# Minibinder changes at the interface with an HxlR family regulator

The target was a DNA-binding HxlR family transcriptional regulator from Actinomycetes.

Target sequence: MPDYEHTCLIRGDGGQTLRAILDRICNKWTLLVVATLDQGTVRFTDLHQQIPGISQRMLTLTLRHLEHDGLVSRTVHAEVPPRVEYALTPTGKSLIPPALALAGWAIEHLPHIEASRAAHETRDRREPGRPRPTTSPAG

Starting binder: SRDFIRLLRAIRRYVAYLAENGEEPSEDDVSEFLTFLKVLLNRLPPEEYEDGNDIYQAIKAGISSHDAESVLSQLDKWIKLASA

The predicted pose of the binder on its target:
């Protein structure tokens, strides 16, 4: 099979699929949901409470993507009210080591990143983003 | 466990940095720190879990009481345990 003919996987199926997976994996809510599920099987309401700031809509969307990607399993218990539980699949569990490495890197560099952003914000205030055209009075 | 210790040290350094500037981590940062600390806690060997959980709960309490010194002390304890 020529590699270019499988470029439709890269161009169409493979490329869009890989990019889509990377987009979902690098999503903050995805990493936090996966990290939270490392503890084991968790009810939806408990998961929502354990990730402050996530909306129910965002949690539902995130879990749907993870389920469709085969990273999370969903179980519905017919109770009143219904009990929905989530757990990592083996593939989902394999995402934990890279998530820990990324979190460690991000936190390690937080002070530098914050200082760099603050410095650029100060410079932008002193040197506004618009160039001074030749008609500029400050010119 | 290298990623384990790196994460603990990164959090410890960041909390210390903020405290020296009279600041505290944001609520979102705290939530994210605790989420990843919980991952580390749950990956401890069974014989270490109770001690690790005591440290985890003390970190949560220190954050809630705005006690950066207590948080740093508990992170140092955990780093020492993880390094043993």
């Amino acid at each position: 099979m020529p590699d270019y003919e499988h470029t439709c996987l890269i161009r169409g199926d493979g490329g869009q699929t890989l990019r889509a997976i990377l987009d979902r994996i690098c999503n903050k809510w995805t990493l936090l949901v996966v990290a939270t599920l490392d503890q084991g099987t968790v009810r939806f309401t408990d998961l929502h409470q354990q990730i402050p700031g996530i909306s129910q809509r965002m949690l539902t969307l995130t879990l749907r993507h993870l389920e469709h990607d085969g990273l999370v399993s969903r179980t519905v218990h017919a109770e009143v009210p219904p009990r929905v539980e989530y757990a990592l699949t083996p593939t989902g569990k394999s995402l934990i080591p890279p998530a820990l490495a990324l979190a460690g890197w991000a936190i390690e560099h937080l002070p530098h990143i914050e200082a760099s952003r603050a410095a650029h914000e100060t410079r932008d205030r002193r040197e506004p983003g618009r160039p001074r055209p030749t008609t500029s009075p400050a010119g | 466990s290298r990623d384990f210790i790196r994460l603990l040290r990164a959090i410890r350094r960041y909390v210390a940095y903020l405290a020296e500037n009279g600041e505290e981590p944001s609520e979102d940062d705290v939530s994210e720190f605790l989420t990843f600390l919980k991952v580390l806690l749950n990956r401890l060997p069974p014989e270490e879990y109770e001690d690790g959980n005591d440290i985890y709960q003390a970190i949560k309490a220190g954050i809630s009481s705005h006690d950066a010194e207590s948080v740093l002390s508990q992170l140092d304890k955990w780093i020492k345990l993880a390094s043993a």

All structures and effects reported here were computed, and none was measured.

## Contacts along both binder helices

Our calculations indicated that the binder changes Asp3Asn/Arg6Ile/Asn42Asp strongly disfavored complex formation relative to the parent, meaning the best design so far. Arg6, on helix 1, had formed a salt bridge with target Glu108, while Asp3 and Asn42 had only grazed the target. The mutant yielded no reliable binding geometry, and no single change could be blamed.

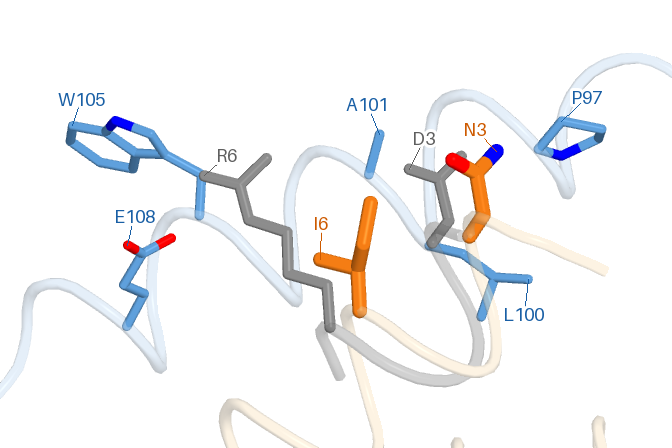
Asp3Asn/Arg6Ile near target Pro97, Ala101 and Glu108, with old side chains gray, new ones orange and target residues blue. Only one of the repeated predictions is pictured each time, with dashes for its possible hydrogen bonds; a bond that most other predictions lack is treated as absent in the text.

The predicted outcome for Arg6Tyr was a wash, and the parent was kept. Tyrosine replaced the salt bridge with a hydrogen bond to target Glu108 and lay against target Gly104 and Trp105. The added packing may have offset the lost charge pair.

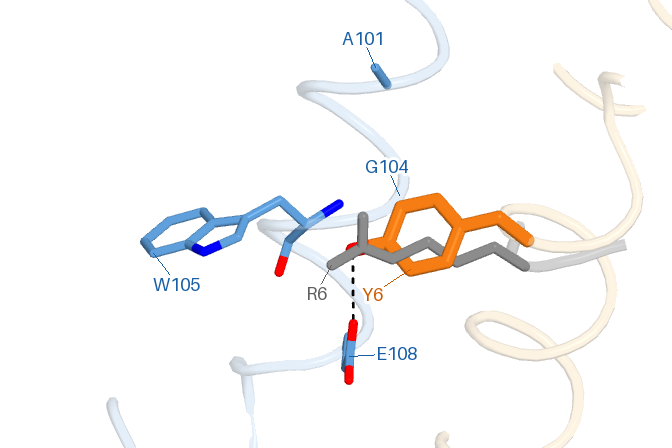
Arg6Tyr beside target Gly104, Trp105 and Glu108.

Asp3Ser/Ile11Gln/Val39Gln greatly loosened the binder's modelled grip. Ile11 had rested on target Ile107, and Val39, on helix 2, on target Ala35, Asp38 and Leu100. No dependable complex emerged, possibly because two polar amides now faced largely nonpolar surfaces.

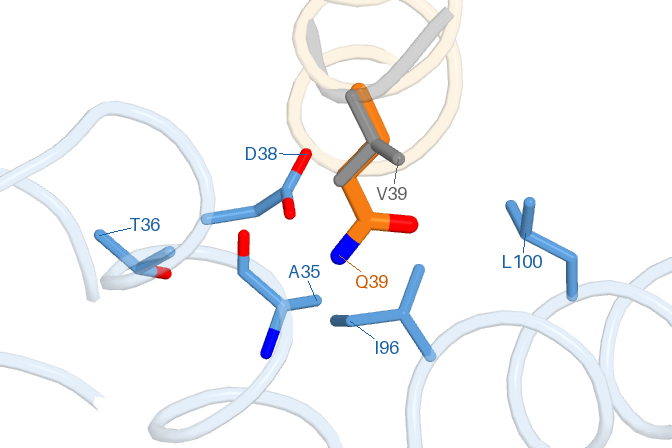
Val39Gln, overlaid on the parent's pose, near target Ala35, Asp38 and Leu100.

Tyr14Trp was a predicted regression from the parent. Tyr14 had packed against target Leu110, Pro111 and Glu114 and hydrogen-bonded to the glutamate. Tryptophan touched only target Ile107 and Leu110, suggesting that a larger ring could not replace tyrosine's shape and hydroxyl.

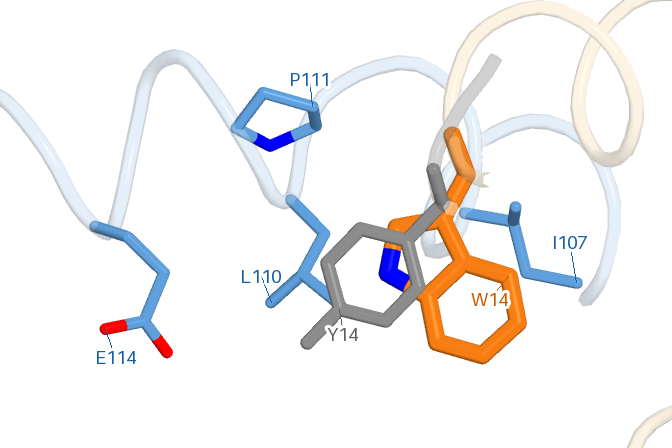
Tyr14Trp among target Ile107, Leu110, Pro111 and Glu114.

## The target's Pro52 loop and neighboring helices

With Asp3Pro/Ser31Ala/Thr35Ile, predicted binding came out stronger, and this mutant became the parent. Pro3 made no stable contact, and Ala31 kept serine's contact with target Pro52. Position 35 still touched target Ala35 but exchanged target Leu32 for Ile51. Removing two hydroxyls may have suited this nonpolar patch, although the changes were not separated.

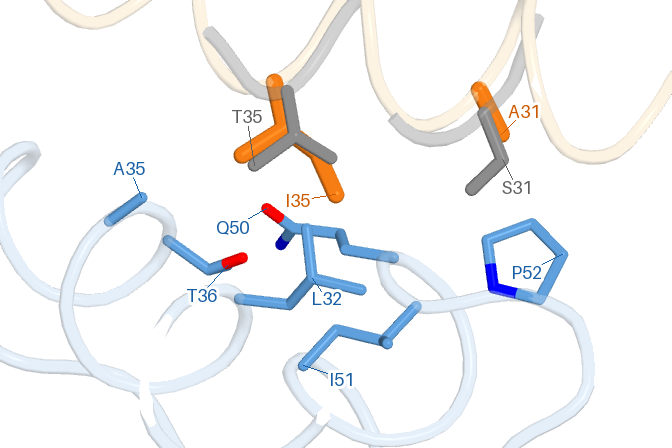
Thr35Ile/Ser31Ala near target Leu32, Ala35, Ile51 and Pro52.

Our calculations indicated that Asp28Glu was neutral toward complex formation, and it was not retained. Asp28, on helix 2, had brushed target Pro52, whereas glutamate found no lasting partner. Neither acid appeared to contribute much.

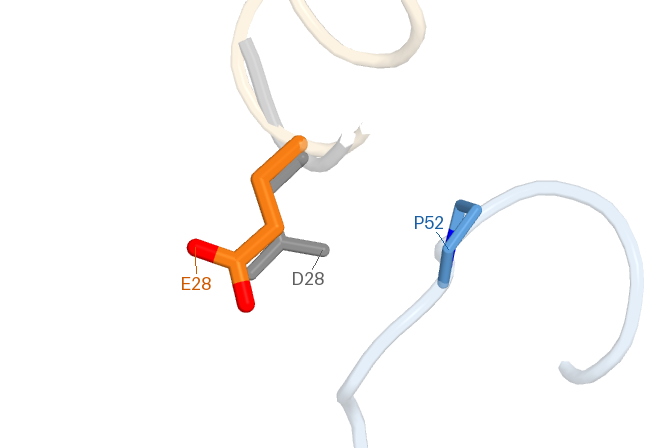
Asp28Glu beside target Pro52.

The computed outcome for Ala10Gln/Val39Ala/Leu40Ala was a loss. Ala10 had packed against target Ile107 and Glu108; glutamine gave up Ile107, reached Gly104 and hydrogen-bonded to Glu108. The shortened side chains at binder positions 39 and 40 kept only faint contact with their partners, including target Leu100. Lost packing may have outweighed the new bond.

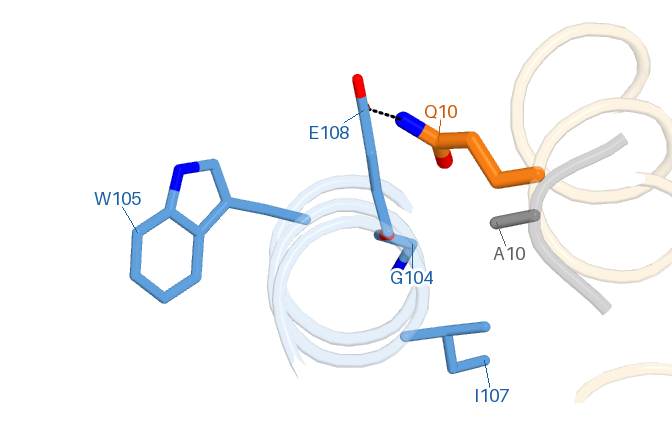
Ala10Gln near target Gly104, Ile107 and Glu108.

Asp28Trp/Phe36Trp/Lys38Arg tightened the modelled grip, and all three changes were carried forward. Trp28 covered target Pro52 and Gly53, where aspartate had scarcely reached. Trp36 retained target Ala35 and Ala103, released Leu32, and also met Ala99 and Leu100. Arg38 hydrogen-bonded to target Gln50, whereas lysine had lacked a stable partner. Broad rings plausibly suited surfaces made of small residues, but any of the three could have contributed.

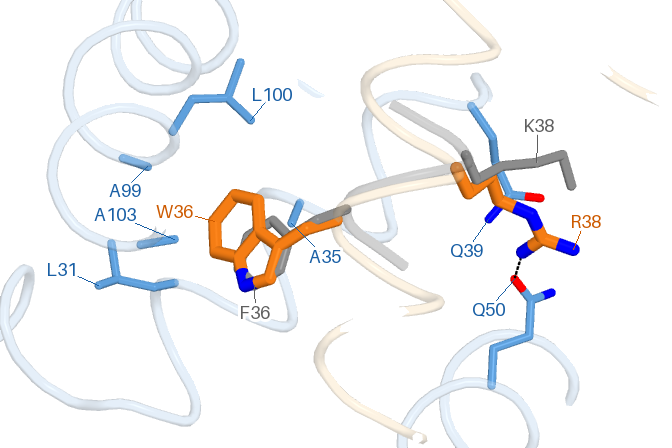
Phe36Trp/Lys38Arg near target Ala35, Gln50, Ala99, Leu100 and Ala103.

## The target surface from Gly104 to Glu114

Arg6Gln/Phe33Met registered as a predicted step back. Gln6 lost the salt bridge to target Glu108 and, unlike tyrosine earlier, supplied nothing in its place. Met33 only skimmed target Ile107, against which phenylalanine had packed. Either loss could have mattered.

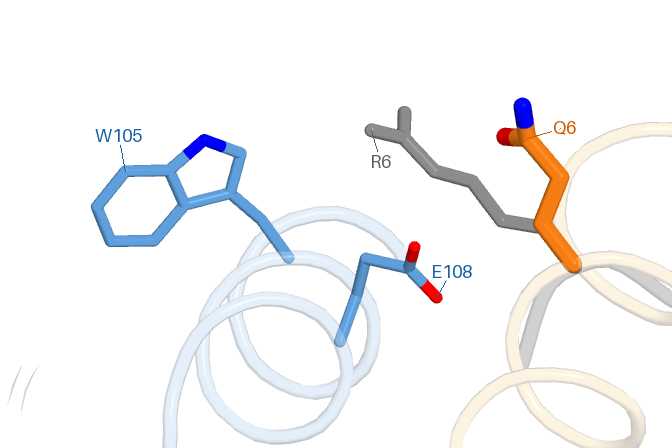
Arg6Gln beside target Trp105 and Glu108.

With Tyr14His, predicted binding was weaker than for the parent. Histidine kept target Leu110 but lost Pro111 and the hydrogen bond to Glu114. Since a smaller and a larger ring had both shed these contacts, tyrosine's particular reach seemed important.

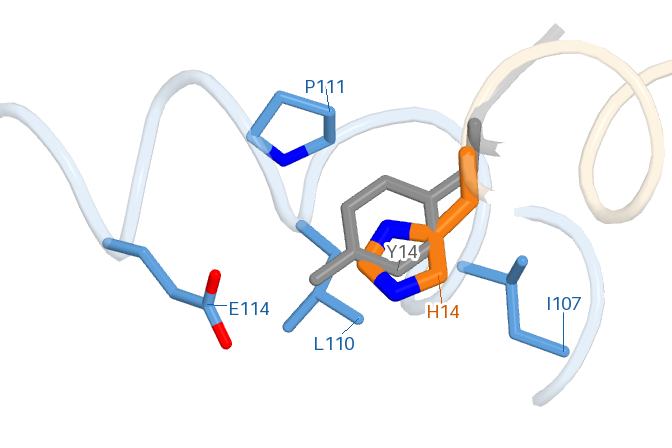
Tyr14His among target Leu110, Pro111 and Glu114.

Our calculations indicated that Arg6Tyr/Leu40Ala favored complex formation, making it the new parent. Tyr6 again traded the salt bridge for a hydrogen bond to target Glu108 and packed against Gly104. Ala40 largely withdrew from target Leu100. Arg6Tyr alone had been neutral in the starting design, so the gain may have depended on Leu40Ala or on the intervening changes. Ala40 might have left room for binder Trp36 near Leu100, but the contacts did not establish this.

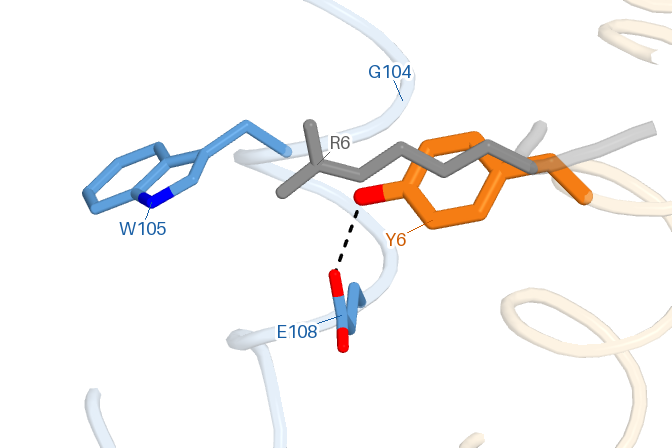
Arg6Tyr near target Gly104, Trp105 and Glu108.

## Target Asp38, Leu100 and the flanking contacts

The predicted outcome for Tyr17Trp/Val39Met/Arg43His was a large loss. Trp17 preserved the contact with target Pro111, and Met39 added target Ile96 to valine's partners. His43 reduced the salt bridge with target Asp38 to a hydrogen bond. Losing that charge pair was a plausible cause, although the contacts did not fully explain so large an effect.

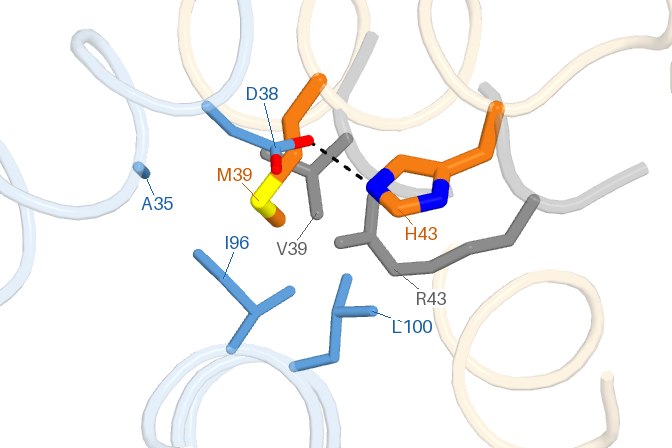
Val39Met/Arg43His near target Ala35, Asp38, Ile96 and Leu100.

Tyr6Phe/Tyr14Ala/Arg43Leu sharply loosened the modelled grip. Phe6 packed against target Gly104, Trp105 and Glu108 but could not hydrogen-bond. Ala14 abandoned target Leu110, Pro111 and Glu114, and Leu43 could not pair with target Asp38. Binder Tyr17 and Val39 also lost target Pro111 and Asp38, respectively. With three polar interactions removed together, their individual costs remained unknown.

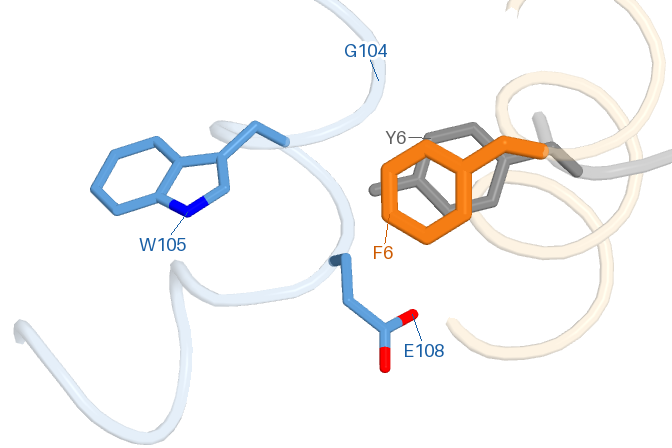
Tyr6Phe beside target Gly104, Trp105 and Glu108.

Phe33Leu/Arg43Val represented a computed regression. Leu33 kept target Ile107 but lost Leu110, and Val43 forfeited the salt bridge to target Asp38 without forming another stable contact. New packing of binder Pro3 on target Ala101, and of binder Tyr14 on target Ile107, apparently did not compensate.

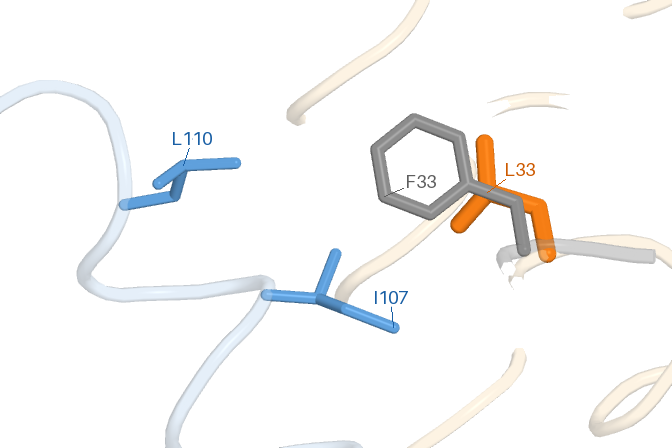
Phe33Leu near target Ile107 and Leu110.

With Pro3Phe/Tyr17Arg/Val39Thr, predicted binding was far weaker. Phe3 added target Ala101 to the contact proline had by then made with Leu100, and Arg17 still met target Pro111. Thr39 hydrogen-bonded to the backbone of target Ala35 and packed against Asp38, Ile96 and Leu100. These contacts offered no clear explanation, though placing polar groups against nonpolar residues may have been costly.

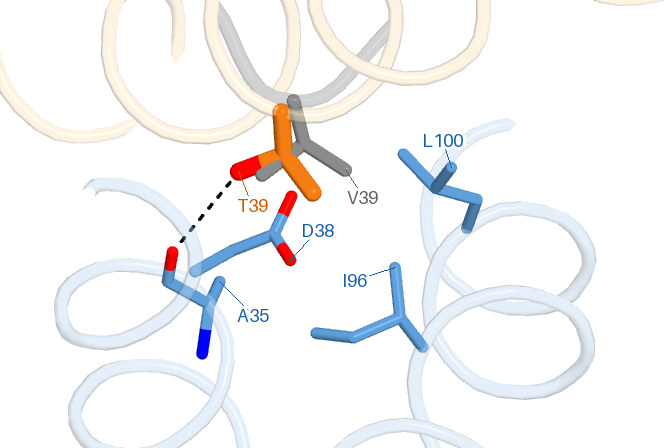
Val39Thr among target Ala35, Asp38, Ile96 and Leu100.

Our calculations indicated that Phe4Ser favored complex formation, and it was retained. Phe4, near the start of helix 1, had made no stable target contact, and serine only brushed target Leu100. A salt bridge between binder Arg13 and target Glu108 also disappeared. The contacts did not account for the gain.

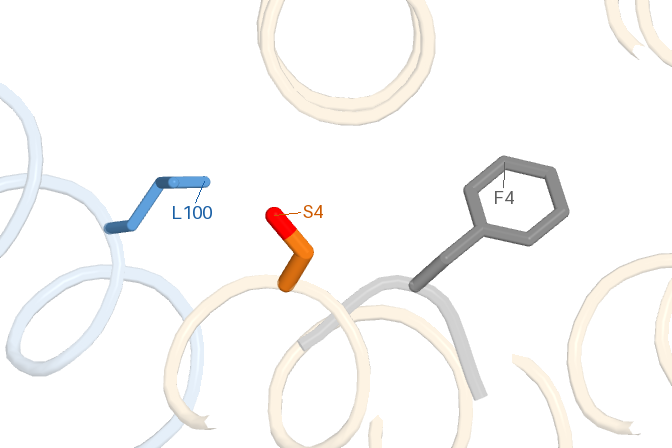
Phe4Ser near target Leu100.

## The resulting interface

The best design carried Asp3Pro/Phe4Ser/Arg6Tyr/Asp28Trp/Ser31Ala/Thr35Ile/Phe36Trp/Lys38Arg/Leu40Ala. It was predicted to bind far better than the starting design, with a confidently modelled interface.

Final binder: SRPSIYLLRAIRRYVAYLAENGEEPSEWDVAEFLIWLRVALNRLPPEEYEDGNDIYQAIKAGISSHDAESVLSQLDKWIKLASA

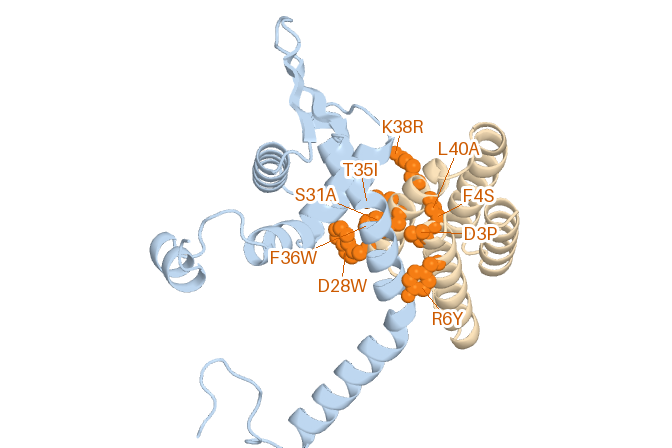
The final complex, with the target pale blue, the binder pale orange and side chains differing from the start as orange spheres.

On binder helix 1, the predictions favored nonpolar packing by Leu7, Ala10 and Ile11 along target Leu100, Ala103, Gly104 and Ile107. Position 6 was served by a side chain able to engage target Glu108, either arginine or tyrosine. The clearest preference was for tyrosine at 14, over target Leu110 and Pro111, although its hydrogen bond to Glu114 was not seen in the final model. Serine was preferred to phenylalanine at 4.

On helix 2, the predictions favored tryptophan at 28 and 36, alanine at 31, and nonpolar Phe33, Ile35 and Val39 against the target's Pro52 loop and nonpolar helical surfaces. Alanine sufficed at 40. Arginines at 38 and 43 supplied polar contacts to target Gln50 and Asp38, respectively. These preferences rested on combined changes and were less certain individually.

The predictions argued against replacing Tyr14, Phe33, Val39 or Arg43, since every mutant that did so fared worse, and against adding polar side chains to the nonpolar center of the interface. An extra contact or hydrogen bond did not by itself ensure better predicted binding.